Client: The target is a methyl-accepting chemotaxis protein from Lysobacter. Its sequence is: MNDTATTAPRINAGVKDLHKALIAQQQALVDRLNRVRSSDEADALVREMHEINFRVMTCGSLLFKQTSAQIDTQVESVIAATGDLESAIASATRIAAVIKAASKFLGLVDKVLDKIKLA

The starting nanobody is: DVQLVESGGGLVQPGGSLRLSCAASGRTSSIYAMGWFRQAPGKEREFIGAIYILFNFTYYAVSEKGRFTISRDNSKNTLYLQMNSLRPEDTAVYYCAARTGKGKVTREANYAYWGQGTLVTVSS

The predicted pose of the binder on its target:
Amino acid sequence: MNDTATTAPRINAGVKDLHKALIAQQQALVDRLNRVRSSDEADALVREMHEINFRVMTCGSLLFKQTSAQIDTQVESVIAATGDLESAIASATRIAAVIKAASKFLGLVDKVLDKIKLA
Amino acid sequence: DVQLVESGGGLVQPGGSLRLSCAASGRTSSIYAMGWFRQAPGKEREFIGAIYILFNFTYYAVSEKGRFTISRDNSKNTLYLQMNSLRPEDTAVYYCAARTGKGKVTREANYAYWGQGTLVTVSS
């Protein structure tokens, strides 16, 4: 008798979607990084990409966390807020505006990640 | 805790090519960026380019000449500098450097770990 357990841990769909959204923003910053004109701009973007990467890793550690419908709704709301960040990454003239938008978005991410950890 | 060892230097004719290697060992998971610098006799050390490790993004000096290419082999923790169309003024000691902190990638003061250097001589 093959007694191999076939029960897989259940992935939280909301956390997975947030994880994918964070990775997508990171890729958008890579594309923006290819257009920088100075080391100062490159350093600033890379520094922000490291901040996003920290939340990607945190999100990855929470993929199997069970959450309430209220938390799930808040996760969806944070994902929906990516539009402002995407616009800034794609079209803001100044790197400072990109950094400000990314930091604001990560503030929202941190609030929801804190709730997921406590669930 | 990071050790860097450069290799691949030597004598090369003008117009020739050379590939330098920098083997990294120790606590390499903490490295934020690795860079190449060079110092010609009697001159200040000069930034050539650097790679941000996590994102594999390469930044070259403002006066990049398109002759030098930085690449990395993750499986070997080895940084490379491919130098083409070499000229006598490229004669220098070439240094590999690594940093664990964040900061401007072009500033040598931000690099905590340095190799001993490898001499490149471009001469007939």

Where does it sit on the target?

Consultant: On a mostly helical surface, from Q26 to N53, that includes a short loop at V36 to S38. Numbering is sequential along each chain, with no antibody scheme. Every structure and change in binding here comes from prediction, not measurement.

Client: For binding, is the nanobody mutation F55L an upgrade or a downgrade?

Consultant: A large predicted downgrade. F55, in CDR2, rests against the target's Q26, V46, M49 and H50. With leucine, no reliable pose emerges, which suggests that a smaller hydrophobic side chain cannot replace the ring. The starting design remains the baseline.

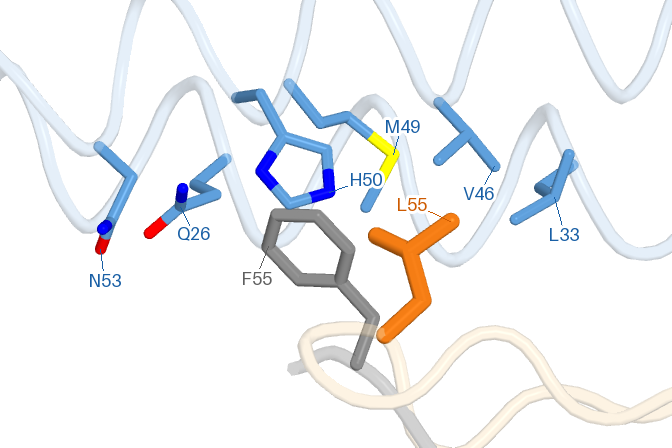
F55L laid onto the earlier pose, with the old side chain gray, the new one orange and target residues, including V46, M49 and H50, blue. Only one of the repeated predictions is pictured each time, with dashes for its possible hydrogen bonds; the discussion ignores those that don't recur across predictions.

Client: Would F55Y bind less well than the baseline?

Consultant: Yes, it is predicted to bind less well. Tyrosine keeps the ring, but the design cannot be placed with confidence. Its added hydroxyl may be hard to accommodate near the target's nonpolar V46 and M49.

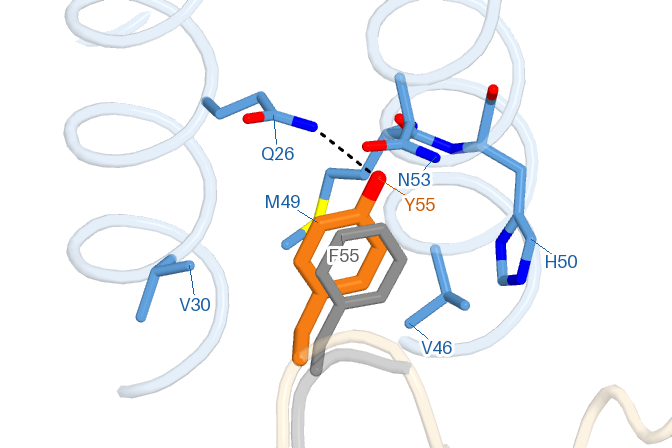
F55Y near target Q26, V46, M49 and H50.

Client: How does predicted affinity change with Y59E?

Consultant: It falls sharply. Y59, in CDR2, lies against the target's S38 and S39 and hydrogen-bonds to the S39 backbone. The glutamate design has no dependable pose, perhaps because it gives up the ring and brings negative charge toward the target's acidic D40 and D43.

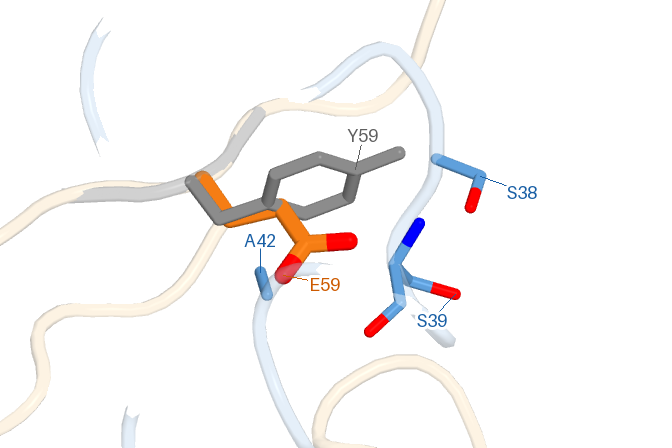
Y59E laid onto the earlier pose, beside target S38, S39 and A42.

Client: Any binding penalty from Y52H?

Consultant: Yes, a heavy predicted penalty. Y52, also in CDR2, hydrogen-bonds to the target's D43 and touches its V46. Histidine leaves the pose uncertain. It can form hydrogen bonds too, but probably lacks the reach for this one.

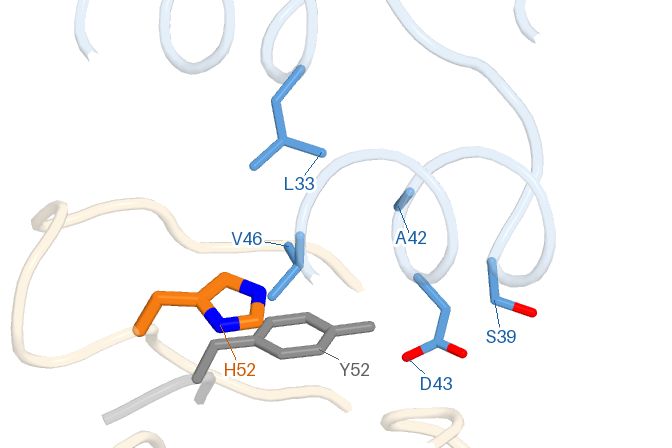
Y52H near target A42, D43 and V46.

Client: I'm tempted to drop V105I. Would I miss a better binder?

Consultant: Yes, keep it; predicted binding improves. This CDR3 residue hydrogen-bonds to the target's D43 through its backbone, both before and after the mutation. Isoleucine adds a little nonpolar bulk, but the unchanged contact does not explain the gain. V105I joins the baseline.

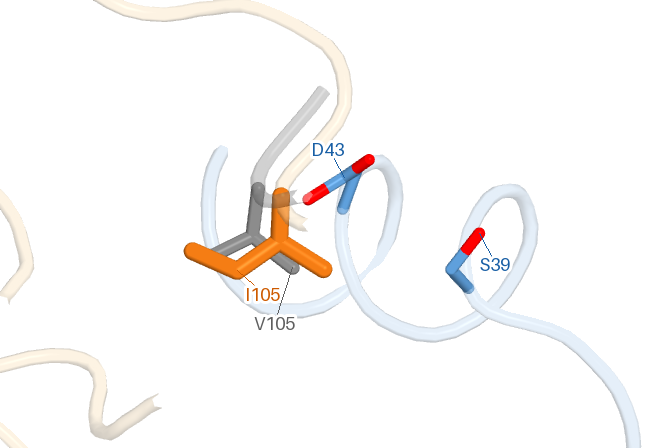
V105I beside target S39 and D43.

Client: What happens to binding with F55S?

Consultant: It is expected to drop steeply. In this baseline, F55 covers the target's V46, M49 and H50. Small, polar serine presumably leaves that patch bare, and no convincing pose is found.

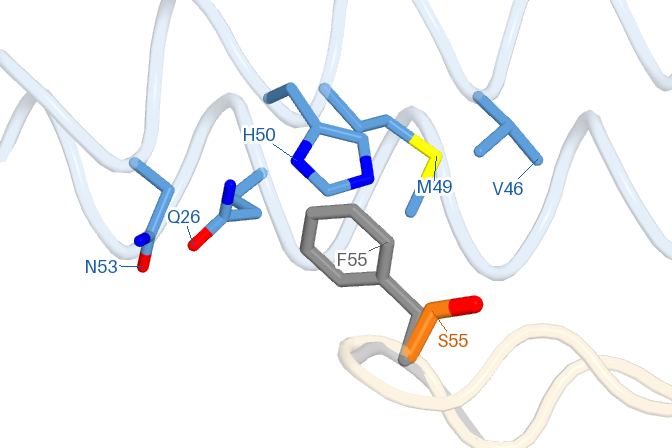
F55S laid onto the earlier pose, facing target V46, M49 and H50.

Client: Is L54M a step up or a step down?

Consultant: A step up in predicted binding. Both side chains at this CDR2 position lie against the target's H50 and N53. Longer, more flexible methionine may fit them better, though the contacts alone do not show why. The baseline now carries V105I and L54M.

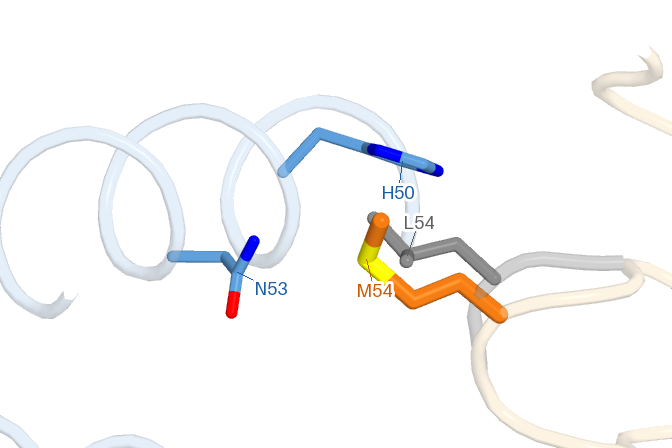
L54M beside target H50 and N53.

Client: Would Y52N bind more weakly than that baseline?

Consultant: Yes, far more weakly in the prediction. Y52 now touches the target's A42 as well as V46, and still bonds to D43. Asparagine gives no trustworthy pose, and its polar amide is probably too short to do both jobs.

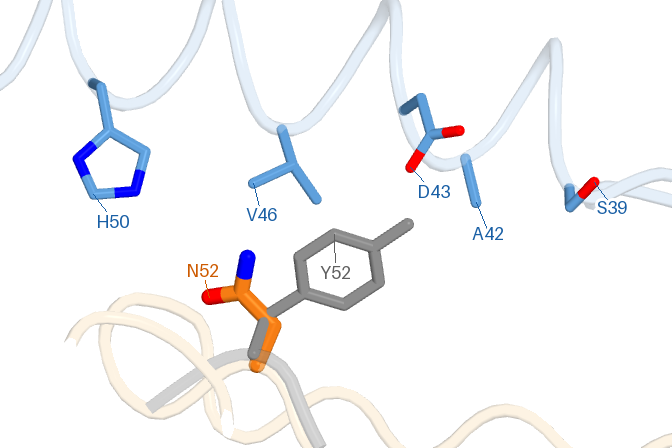
Y52N laid onto the earlier pose, near target A42, D43 and V46.

Client: Describe the change in predicted affinity from Y52T.

Consultant: It falls a long way, and the pose is unresolved. Threonine has a hydroxyl, as tyrosine does, but holds it close to the backbone, likely out of range of the target's D43.

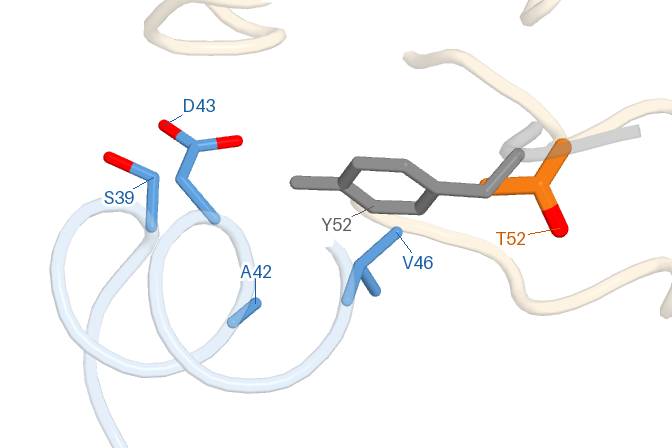
Y52T laid onto the earlier pose, near target S39, A42, D43 and V46.

Client: Any penalty from K102F together with T106G?

Consultant: Yes, predicted binding is weaker. Both are in CDR3. K102 forms a salt bridge with the target's E51 but sits near the like-charged R47. F102 instead leans on the target's R47 and H50, and the binder's Y32 gains contact with target V46. T106 only grazes the target's S39, while G106 makes no lasting contact. Glycine may loosen the loop, or the lost salt bridge may matter; this design cannot separate the two. The baseline stands.

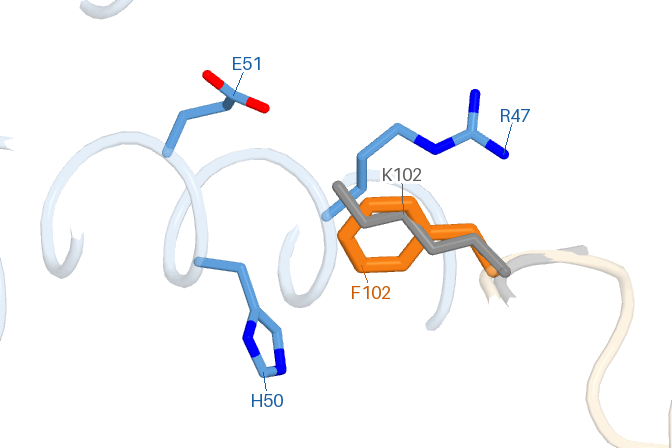
K102F beside target R47, H50 and E51.

Client: I'm tempted to drop Y52V. Would I miss a better binder?

Consultant: No, drop it; predicted binding declines severely, with no credible pose. Valine is nonpolar, like the target's A42 and V46, but it is much shorter than tyrosine and its side chain cannot hydrogen-bond to D43.

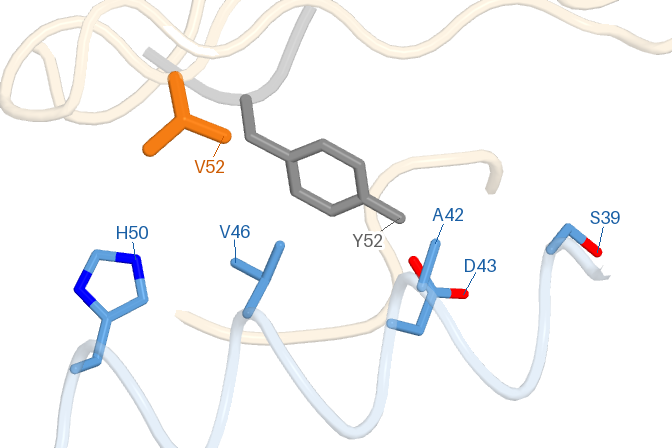
Y52V near target A42, D43 and V46.

Client: What does I105P do to binding?

Consultant: Modelled binding goes down sharply. In the baseline, I105 both presses on the target's D43 and bonds to it through the backbone. Proline has no backbone NH to donate and also constrains the loop. Either could explain why no firm pose emerges.

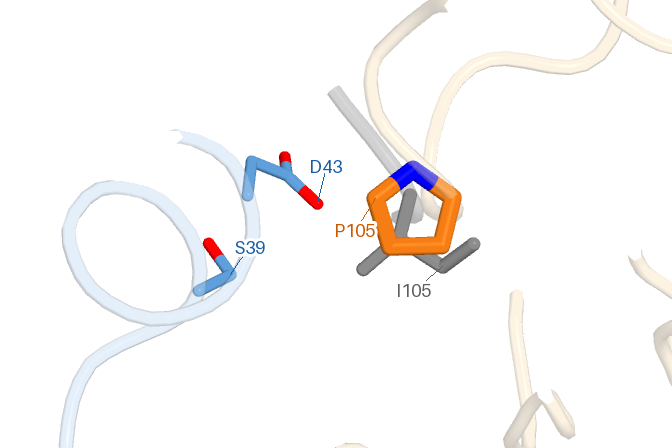
I105P beside target S39 and D43.

Client: Is Y59R an upgrade or a downgrade?

Consultant: A major predicted downgrade. Arginine still touches the target's S39, but loses the hydrogen bond to its backbone and the contact with S38. Elsewhere, the binder's Y52 loses contact with target A42, and I105 loses its backbone bond to target D43. That suggests Y59 helps seat other parts of the interface.

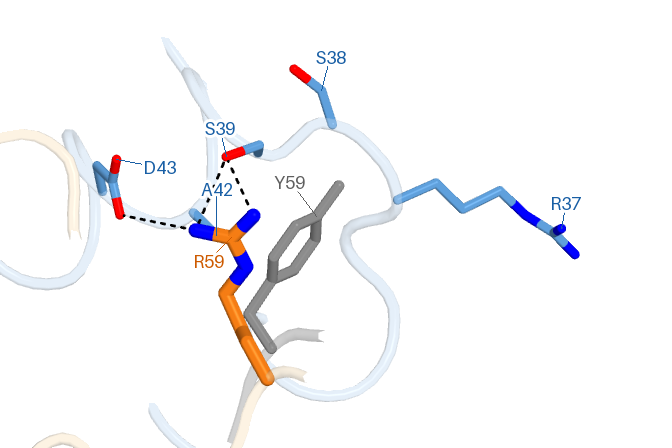
Y59R near target S38, S39, A42 and D43.

Client: Would Y52F bind less well than the baseline?

Consultant: Yes, it is predicted to bind much less well, and its pose is uncertain. Phenylalanine keeps the ring that meets the target's A42 and V46 and removes only the hydroxyl. This points to the hydrogen bond with target D43 as a key part of what Y52 provides.

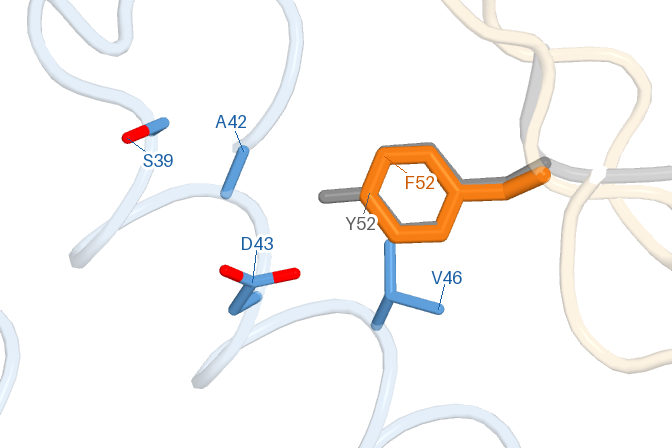
Y52F near target A42, D43 and V46.

Client: How does predicted affinity respond to Y52R?

Consultant: It falls steeply. Arginine could in principle pair with the target's D43, yet no reliable pose appears. Opposite charge on a flexible chain seems a poor substitute for a rigid ring that positions a hydroxyl while covering target A42 and V46.

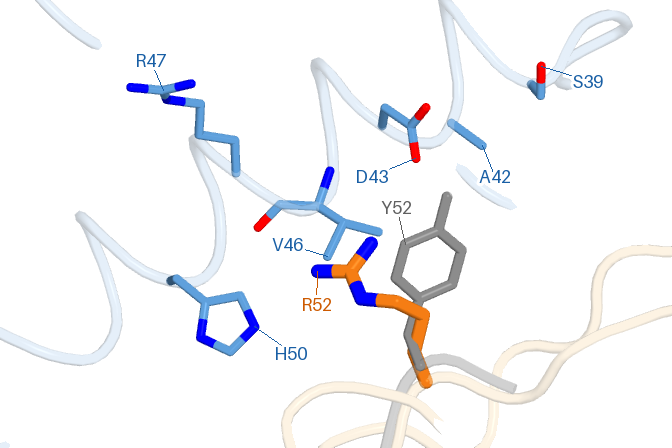
Y52R laid onto the earlier pose, near target D43, V46 and R47.

Client: Any penalty from I31L together with K102F?

Consultant: None; it is a large predicted bonus. Position 31, in CDR1, has no persistent target contact with either side chain. F102 again gives up the salt bridge to target E51, removes the like charge near R47, and lies against R47 and H50. The binder's Y32 gains contact with target V46, and its F57 with target V36.

Trading repulsion for packing is a plausible benefit, but K102F never appears alone, so neither mutation can take the credit. The contrast with the T106G pairing shows that the partner mutation matters. Both I31L and K102F enter the baseline.

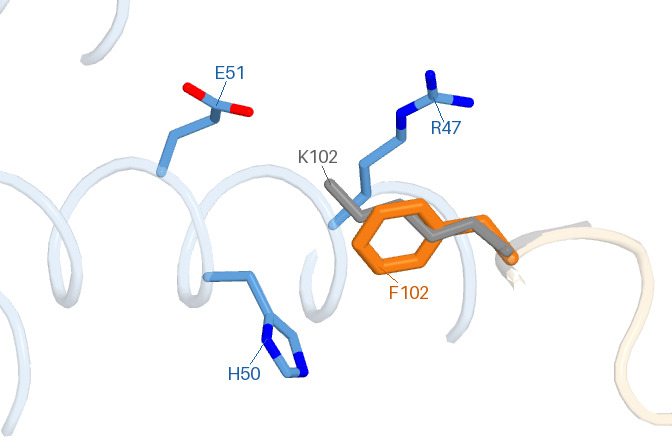
K102F with target R47, H50 and E51.

Client: I'm tempted to drop the design with M54L and T106S. Would I miss a better binder?

Consultant: No, drop it; computed binding is far weaker. Position 54 still meets the target's H50 and N53, and position 106 still just brushes its S39. However, the binder's F57 loses contact with target V36, and I105 no longer packs against target D43. Undoing the earlier gain from methionine may contribute, but the serine's share is unknown.

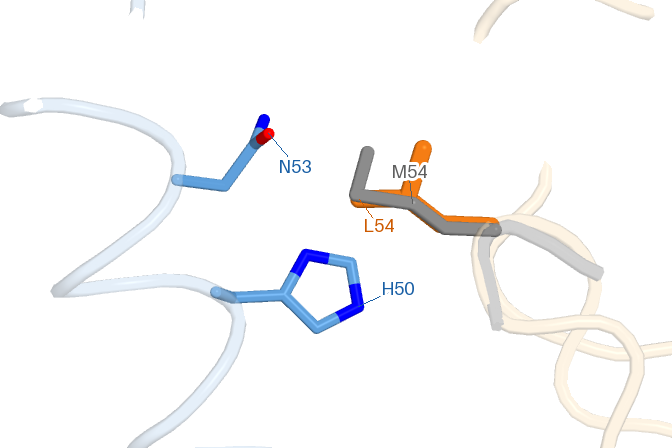
M54L beside target H50 and N53.

Client: What happens to binding with Y32I?

Consultant: It is expected to go down a great deal. Y32, in CDR1, rests on the target's V46 and H50, whereas isoleucine only skims H50. The binder's F57 also trades its contact with target V36 for N34. The shorter, branched side chain apparently cannot span the patch that the ring covers.

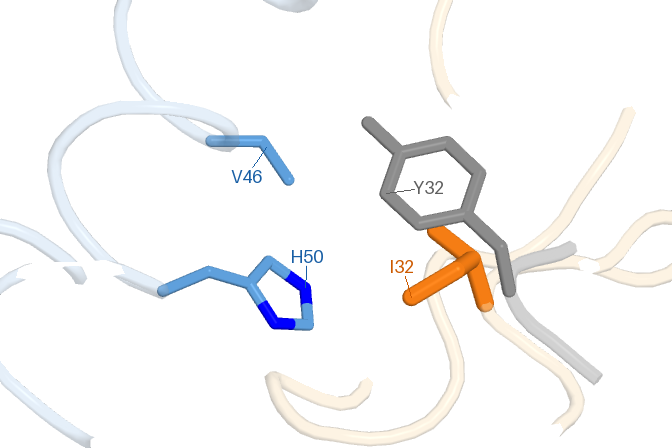
Y32I beside target V46 and H50.

Client: Which design is best overall?

Consultant: The one carrying I31L, L54M, K102F and V105I. It is predicted to bind far better than the start, with a confidently modelled interface. Its sequence is: DVQLVESGGGLVQPGGSLRLSCAASGRTSSLYAMGWFRQAPGKEREFIGAIYIMFNFTYYAVSEKGRFTISRDNSKNTLYLQMNSLRPEDTAVYYCAARTGFGKITREANYAYWGQGTLVTVSS

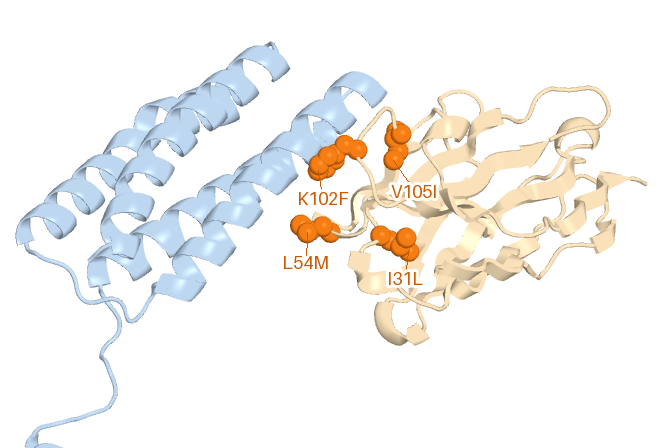
The final complex, with the target pale blue, the binder pale orange and the side chains changed by I31L, L54M, K102F and V105I as orange spheres.

Client: What does this target want from a binder?

Consultant: The predictions favor aromatic packing around the target's V46 and H50, alongside hydrogen bonds to its D43 and the S39 backbone. On the binder, that means tyrosine at 52 for both ring and hydroxyl, phenylalanine at 55, and tyrosine at 32 and 59. F57 covers the target's L33 and V36, though no mutation tests it. Methionine is preferred to leucine at 54, and isoleucine to valine at 105, with its backbone free to hydrogen-bond. Phenylalanine at 102, against target R47 and H50, is favored in company with leucine at 31.

The predictions argue against replacing the rings at 32, 52, 55 and 59 with smaller or charged side chains, removing the hydroxyl at 52, adding one at 55, or putting proline at 105. Keeping T106 is the cautious choice, since both designs that alter it fare worse, although each carries another mutation.